The endonuclease VapC from Methanobrevibacter posed a problem of mixed chemistry: a largely helical site where aromatic and aliphatic side chains lay among lysines and carboxylates. A nanobody had to cover the nonpolar surface without stranding charges away from water. All structures and outcomes described here were computed from a model, and remain plausible but untested predictions.

Target sequence: MIFLETSFIINFHVLKIQNHERSKEIWEDIEDKEMAISEMVIYETLTVLRKLNQNNKKLKEVHDFLVNSQNIKVFEDVIYYEKALKETFINPVGFFDNLSHVVMLANSIKEIASFDKDFDIFEDIKRIY

Starting nanobody: ELQLVESGGGLVQAGGSLTVSCAASGRSSMFLYMAWSRQAPGKERELVAGISFSGSTWYADTVKGRFTISRDNAKNTLYLQMNSLKPEDTAMYYCAAIRGVDYDEVENYEYWGQGTQVTVSG

This is the structural model for those sequences.
Amino acid sequence: MIFLETSFIINFHVLKIQNHERSKEIWEDIEDKEMAISEMVIYETLTVLRKLNQNNKKLKEVHDFLVNSQNIKVFEDVIYYEKALKETFINPVGFFDNLSHVVMLANSIKEIASFDKDFDIFEDIKRIY
Amino acid sequence: ELQLVESGGGLVQAGGSLTVSCAASGRSSMFLYMAWSRQAPGKERELVAGISFSGSTWYADTVKGRFTISRDNAKNTLYLQMNSLKPEDTAMYYCAAIRGVDYDEVENYEYWGQGTQVTVSG
């Protein structure tokens, strides 16, 4: 099972940004595998797409793809809030990075598709980039 | 590698109907958008109709009301039902797909078939 982080999802769905072509290569390698996102990844993706001036139809299609794809599992993350907060006080990466890490550990997910180097701080997971 | 293969083209009289189809091989239908484009002799390729992952459709003004795009996810197949055909609909019809959000420009489509010829006489 591979966790899809927001930077991967944005590069995958937006043609004119730096890692789009690399994200397609990664997807071709992983699309036959079970994939995971958290609720926060959905919220962050929609927020970033709006900041990239994507219209309502495009936001809806990306949302529906993430939620309705049979090989993408959506994990609840609010239940890990307190544990993620404690990790944030120890690890100088963002709260959402720590929350994603806690969700991965709680569900035995060891690989993350992400262009965010901050995930390299976590020695118990492997970043695919 | 993903391949798109069109079929169903042919010769048809003006006012007639034809269905073209496109099969996606080796992969699930995980495209955010699929579309039909066409290229007539001496003209640039143009988008004709498209369909999103969620089933939302759009059409070029020149075909609206006459053409219907649809998608069968179980068969990984895209269809274009063409009714009330006109000689100006004569073109090579191409299946296209994109995983990104930029569906409205033909140059943004990343996967293409070889095309199927539609010829409308009379």

Residues are numbered sequentially along each chain, not by an antibody scheme. Every replacement was made in the nanobody, and each mutant was built on and compared with the running best.

## Aspartate at 30

M30->D, in CDR1, scored far below the starting design. Methionine had rested against the target's W27 and F65, whereas the mutant could not be placed reliably. A carboxylate probably cost too much to desolvate beside these rings.

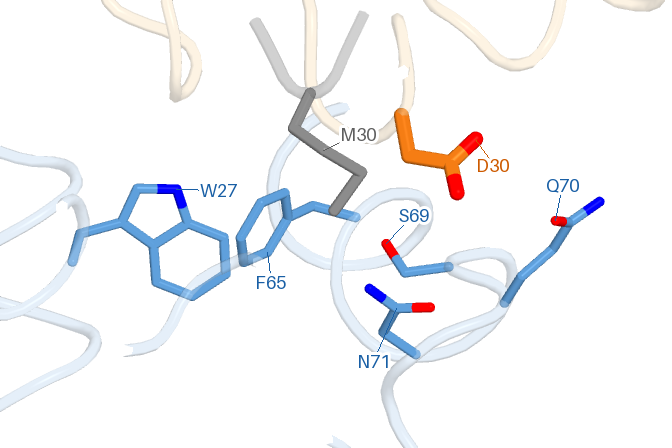
M30->D, with the old side chain gray, the new one orange, and target residues including W27 and F65 blue. In every panel, a dashed line is a polar contact in that particular model; a bond that most other predictions lack is treated as absent in the text.

## Phenylalanine at 99

R99->F, in CDR3, was predicted to bind far better and became the running best. Arginine had touched the target's F12 and paired with its E31. Phenylalanine gave up that salt bridge, kept the backbone hydrogen bond to target H13, and met target F12, W27 and F65, while binder M30 lost F65. Joining this aromatic cluster was apparently worth more than the ion pair.

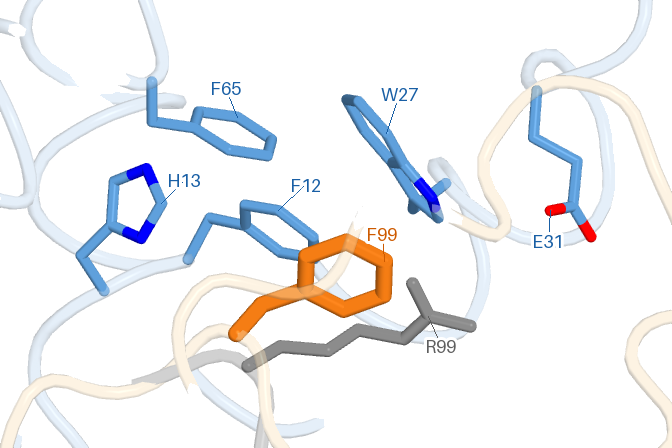
R99->F beside target F12, H13, W27, E31 and F65.

## Methionine at 53

With F53->M, in CDR2, the modelled interaction got weaker. The ring had spanned the target's D64, F65 and N68, and methionine no longer reached N68. A flexible chain probably covered this helical face less well.

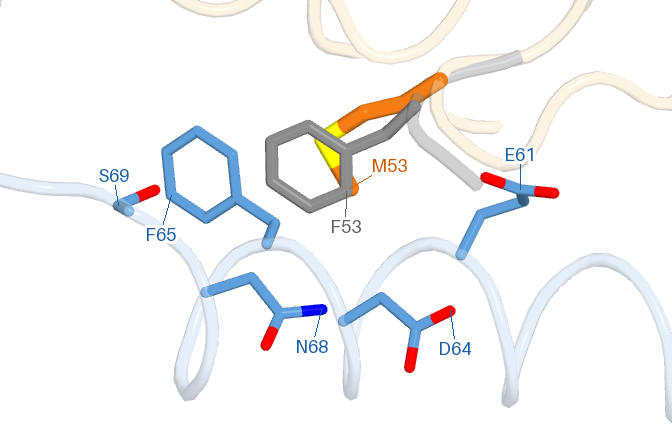
F53->M beside target D64, F65 and N68.

## Tryptophan at 108

N108->W, in CDR3, greatly underperformed in silico. Asparagine had lain against the target's L15, and with tryptophan no dependable complex emerged. Although leucine is a natural partner for a hydrophobic group, the indole may have been too large.

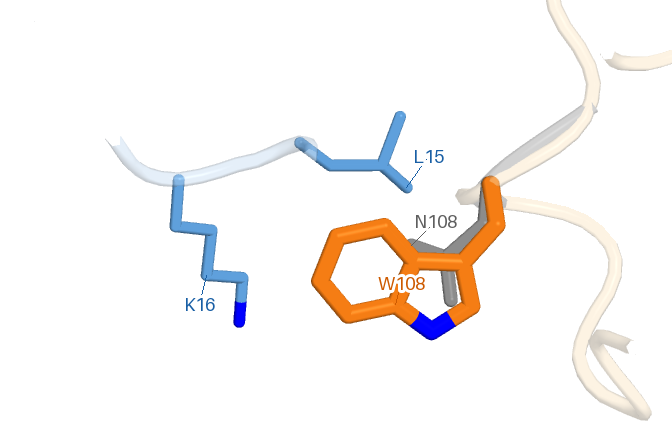
N108->W, laid onto the earlier pose, near target L15 and K16.

## Glutamine at 100

G100->Q, in CDR3, was far less likely to bind, by the model. Glycine had grazed the target's F12, H13 and L15; the mutant had no convincing binding mode. There was probably too little room for a long polar side chain.

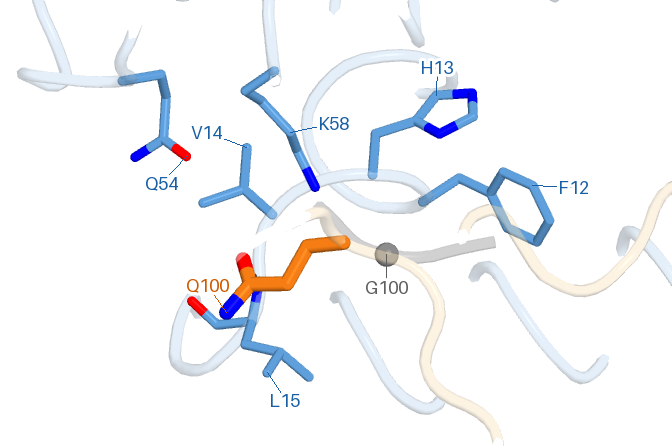
G100->Q near target F12, H13, V14 and L15.

## Tyrosine at 99, aspartate at 110

Together, F99->Y and E110->D in CDR3 scored far below the running best. Tyrosine touched the target's K24 but lost its F65 and the backbone bond to its H13. The shorter acid kept a salt bridge to target K24 but lost the hydrogen bond to target H20. The nanobody shifted, drawing its L32 away from target E61, V62 and F65. Either replacement could have been responsible.

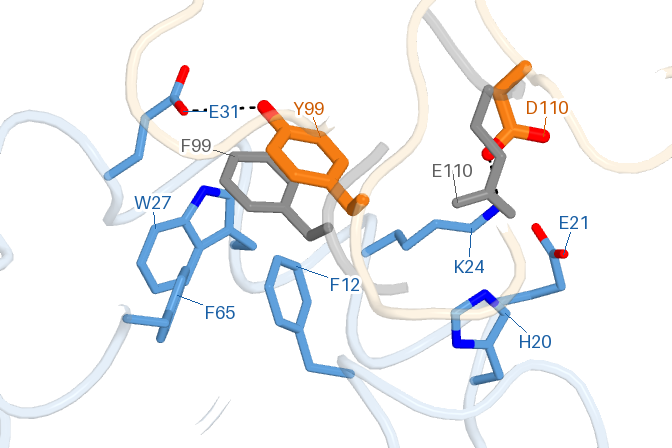
F99->Y and E110->D among target F12, H20, K24, W27 and F65.

## Leucine at 33

Y33->L, in CDR1, was predicted to bind far worse. Tyrosine had leaned on the target's E61, and with leucine the nanobody's placement became uncertain. That contact alone hardly explained so large an effect; the ring may also have supported neighbouring binder loops.

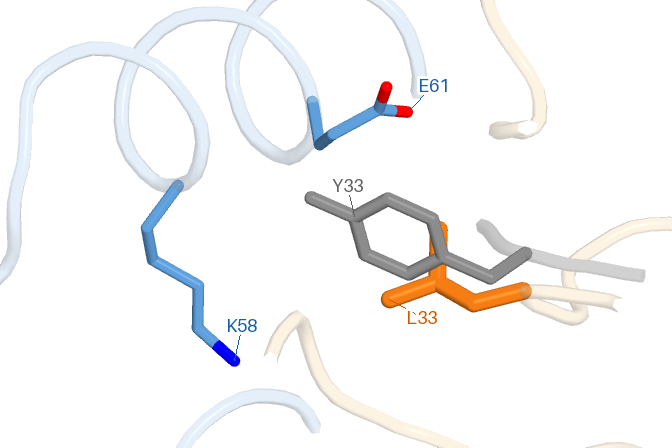
Y33->L near target K58 and E61.

## Histidine at 53

F53->H made the modelled interaction much weaker. Histidine left the target's D64, F65 and N68 and only brushed its S69, while binder F99 lost target F65. As with methionine, the result suggested a need for a broad, nonpolar ring.

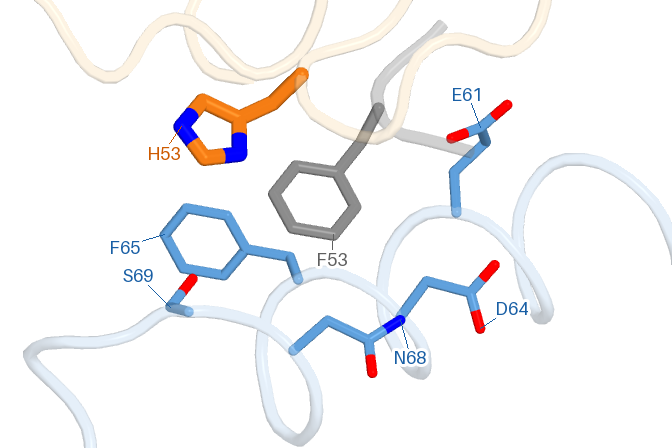
F53->H beside target D64, F65, N68 and S69.

## Arginine at 54

S54->R, in CDR2, underperformed by a wide margin in silico. Serine had hydrogen-bonded to the target's E61 and touched its D64. Despite these nearby acids, arginine gave no credible complex, perhaps because its bulk outweighed the attraction of opposite charges.

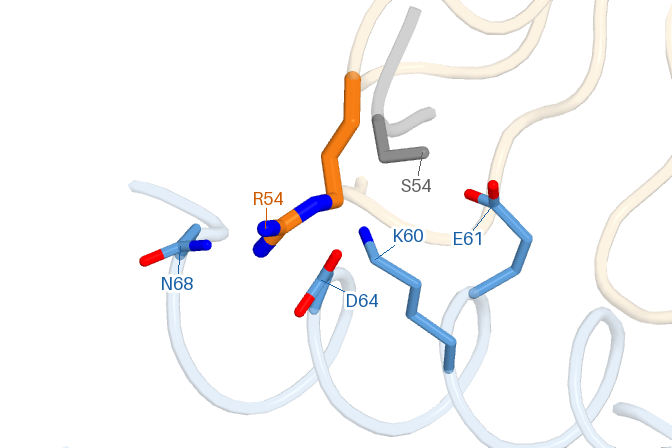
S54->R, laid onto the earlier pose, near target K60, E61 and D64.

## Alanine at 100

G100->A scored above the running best and was carried forward. Where glycine had made only glancing contact, alanine nestled against the target's H13, V14 and L15. Binder V101 and D102 gained hydrogen bonds to target K58 and L15 respectively, though several contacts with target E61 were lost. A methyl group seemed to fill a space too small for glutamine.

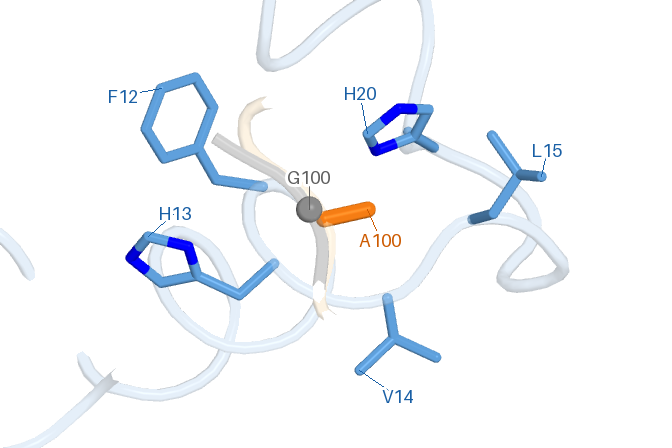
G100->A beside target H13, V14 and L15.

## Asparagine at 54, aspartate at 58

The mutant combining S54->N and W58->D, in CDR2, was predicted to bind better and became the running best. Asparagine hydrogen-bonded to the target's D64, as serine by then did. Tryptophan had scarcely reached target K57, whereas aspartate formed a salt bridge with it. That ion pair was a plausible contributor, but neither replacement was tested alone.

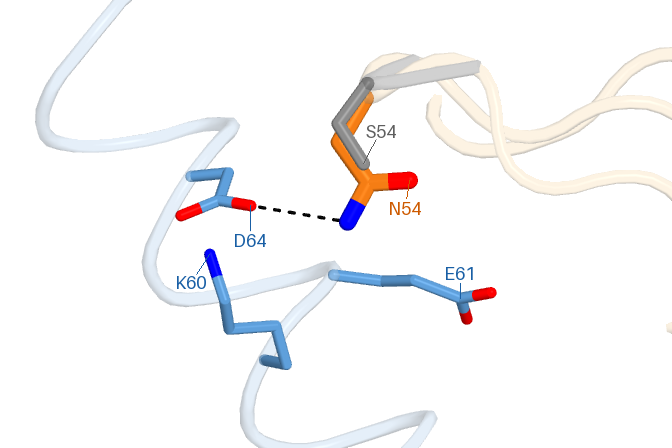
S54->N near target K60, E61 and D64.

## Threonine at 28

S28->T, in CDR1, scored about level with the running best and was not kept. Serine had skimmed the target's E31; threonine hydrogen-bonded to it and touched target D32. The new bonds may merely have replaced bonds to water.

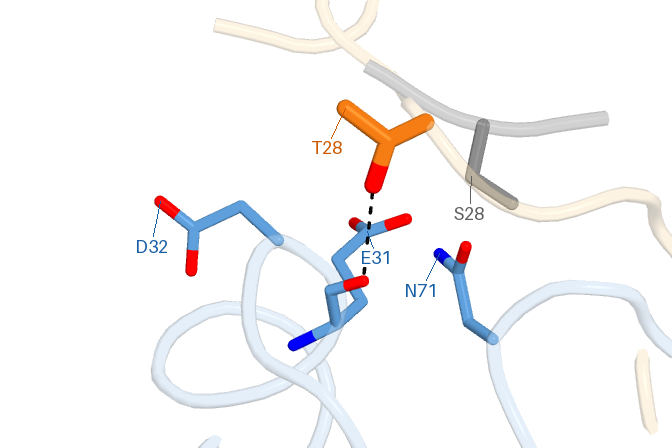
S28->T beside target E31 and D32.

## Serine at 54, tryptophan at 103

N54->S with Y103->W left the modelled interaction essentially unchanged, and neither was retained. Serine bonded to the target's E61 instead of its D64. In CDR3, tryptophan lost tyrosine's hydrogen bond to target E61, still touched that residue and K58, and reached target K57. Gains and losses may have cancelled.

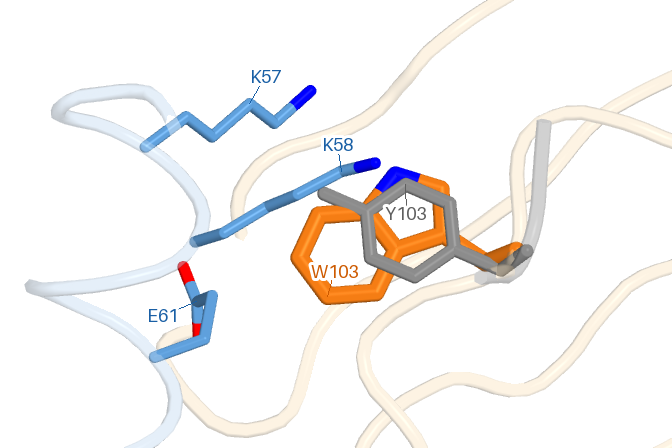
Y103->W beside target K57, K58 and E61.

## Isoleucine at 102

By the model, D102->I in CDR3 was far less likely to bind. Both side chains touched the target's L15, but only aspartate hydrogen-bonded to its backbone. Isoleucine probably left that backbone group without a polar partner.

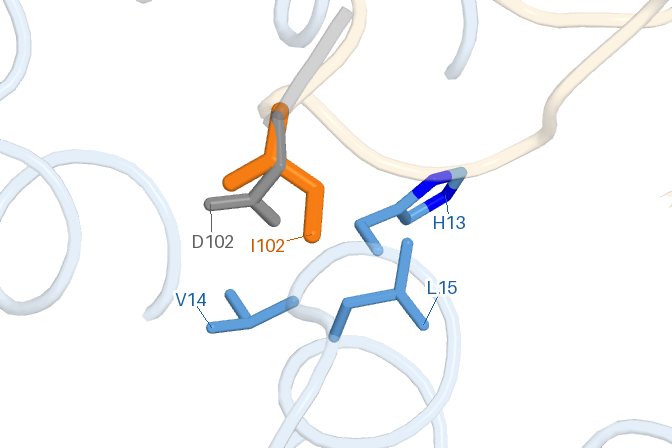
D102->I near target H13, V14 and L15.

## Leucine at 99

F99->L underperformed the running best in silico. Leucine preserved the contact with the target's F12 and the backbone bond to its H13, but fell short of target K24 and W27. Hydrophobicity apparently needed the ring's reach as well.

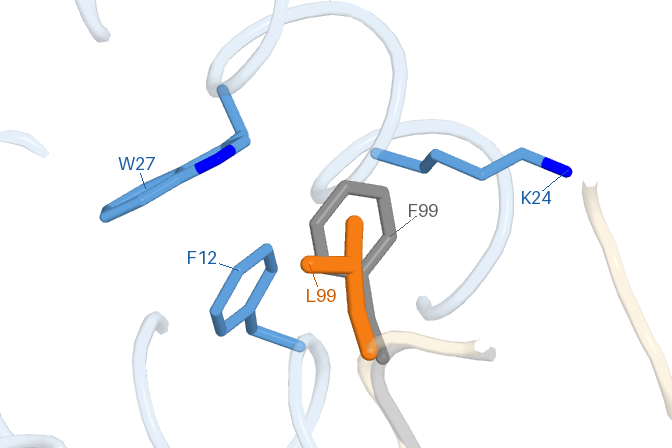
F99->L beside target F12, K24 and W27.

## The resulting design

The best design overall carried R99->F, G100->A, S54->N and W58->D. Its interface was modelled with confidence, and it was predicted to bind far better than the start.

Final nanobody: ELQLVESGGGLVQAGGSLTVSCAASGRSSMFLYMAWSRQAPGKERELVAGISFNGSTDYADTVKGRFTISRDNAKNTLYLQMNSLKPEDTAMYYCAAIFAVDYDEVENYEYWGQGTQVTVSG

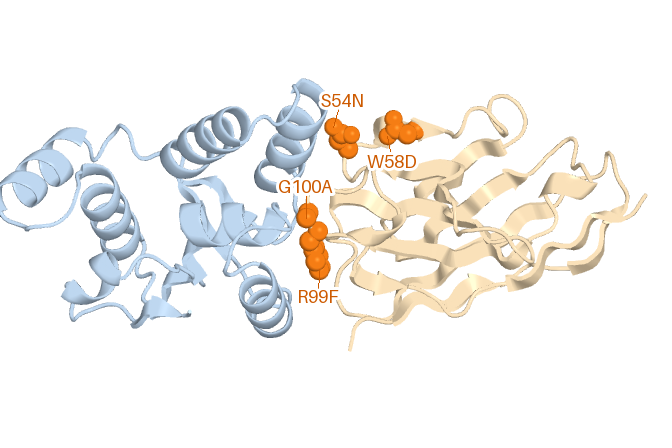
The final complex, with the target pale blue, the binder pale orange, and side chains that differ from the start as orange spheres.

The predictions favored phenylalanine at binder positions 99 and 53, the first against the target's F12 and W27, the second across its D64, F65 and N68. Along the target's H13 to L15 segment they favored compact binder residues: alanine at 100, a hydrogen-bonding aspartate at 102 and asparagine at 108. Binder acids at 58 and 110 faced target K57 and K24, although their separate contributions were not isolated. Tyrosine was preferred to leucine at binder position 33, and a small polar residue suited 54.

The model disfavored an acid at binder position 30, smaller or more polar substitutes for the two phenylalanines, bulk at 54, 100 or 108, and a purely nonpolar side chain at 102.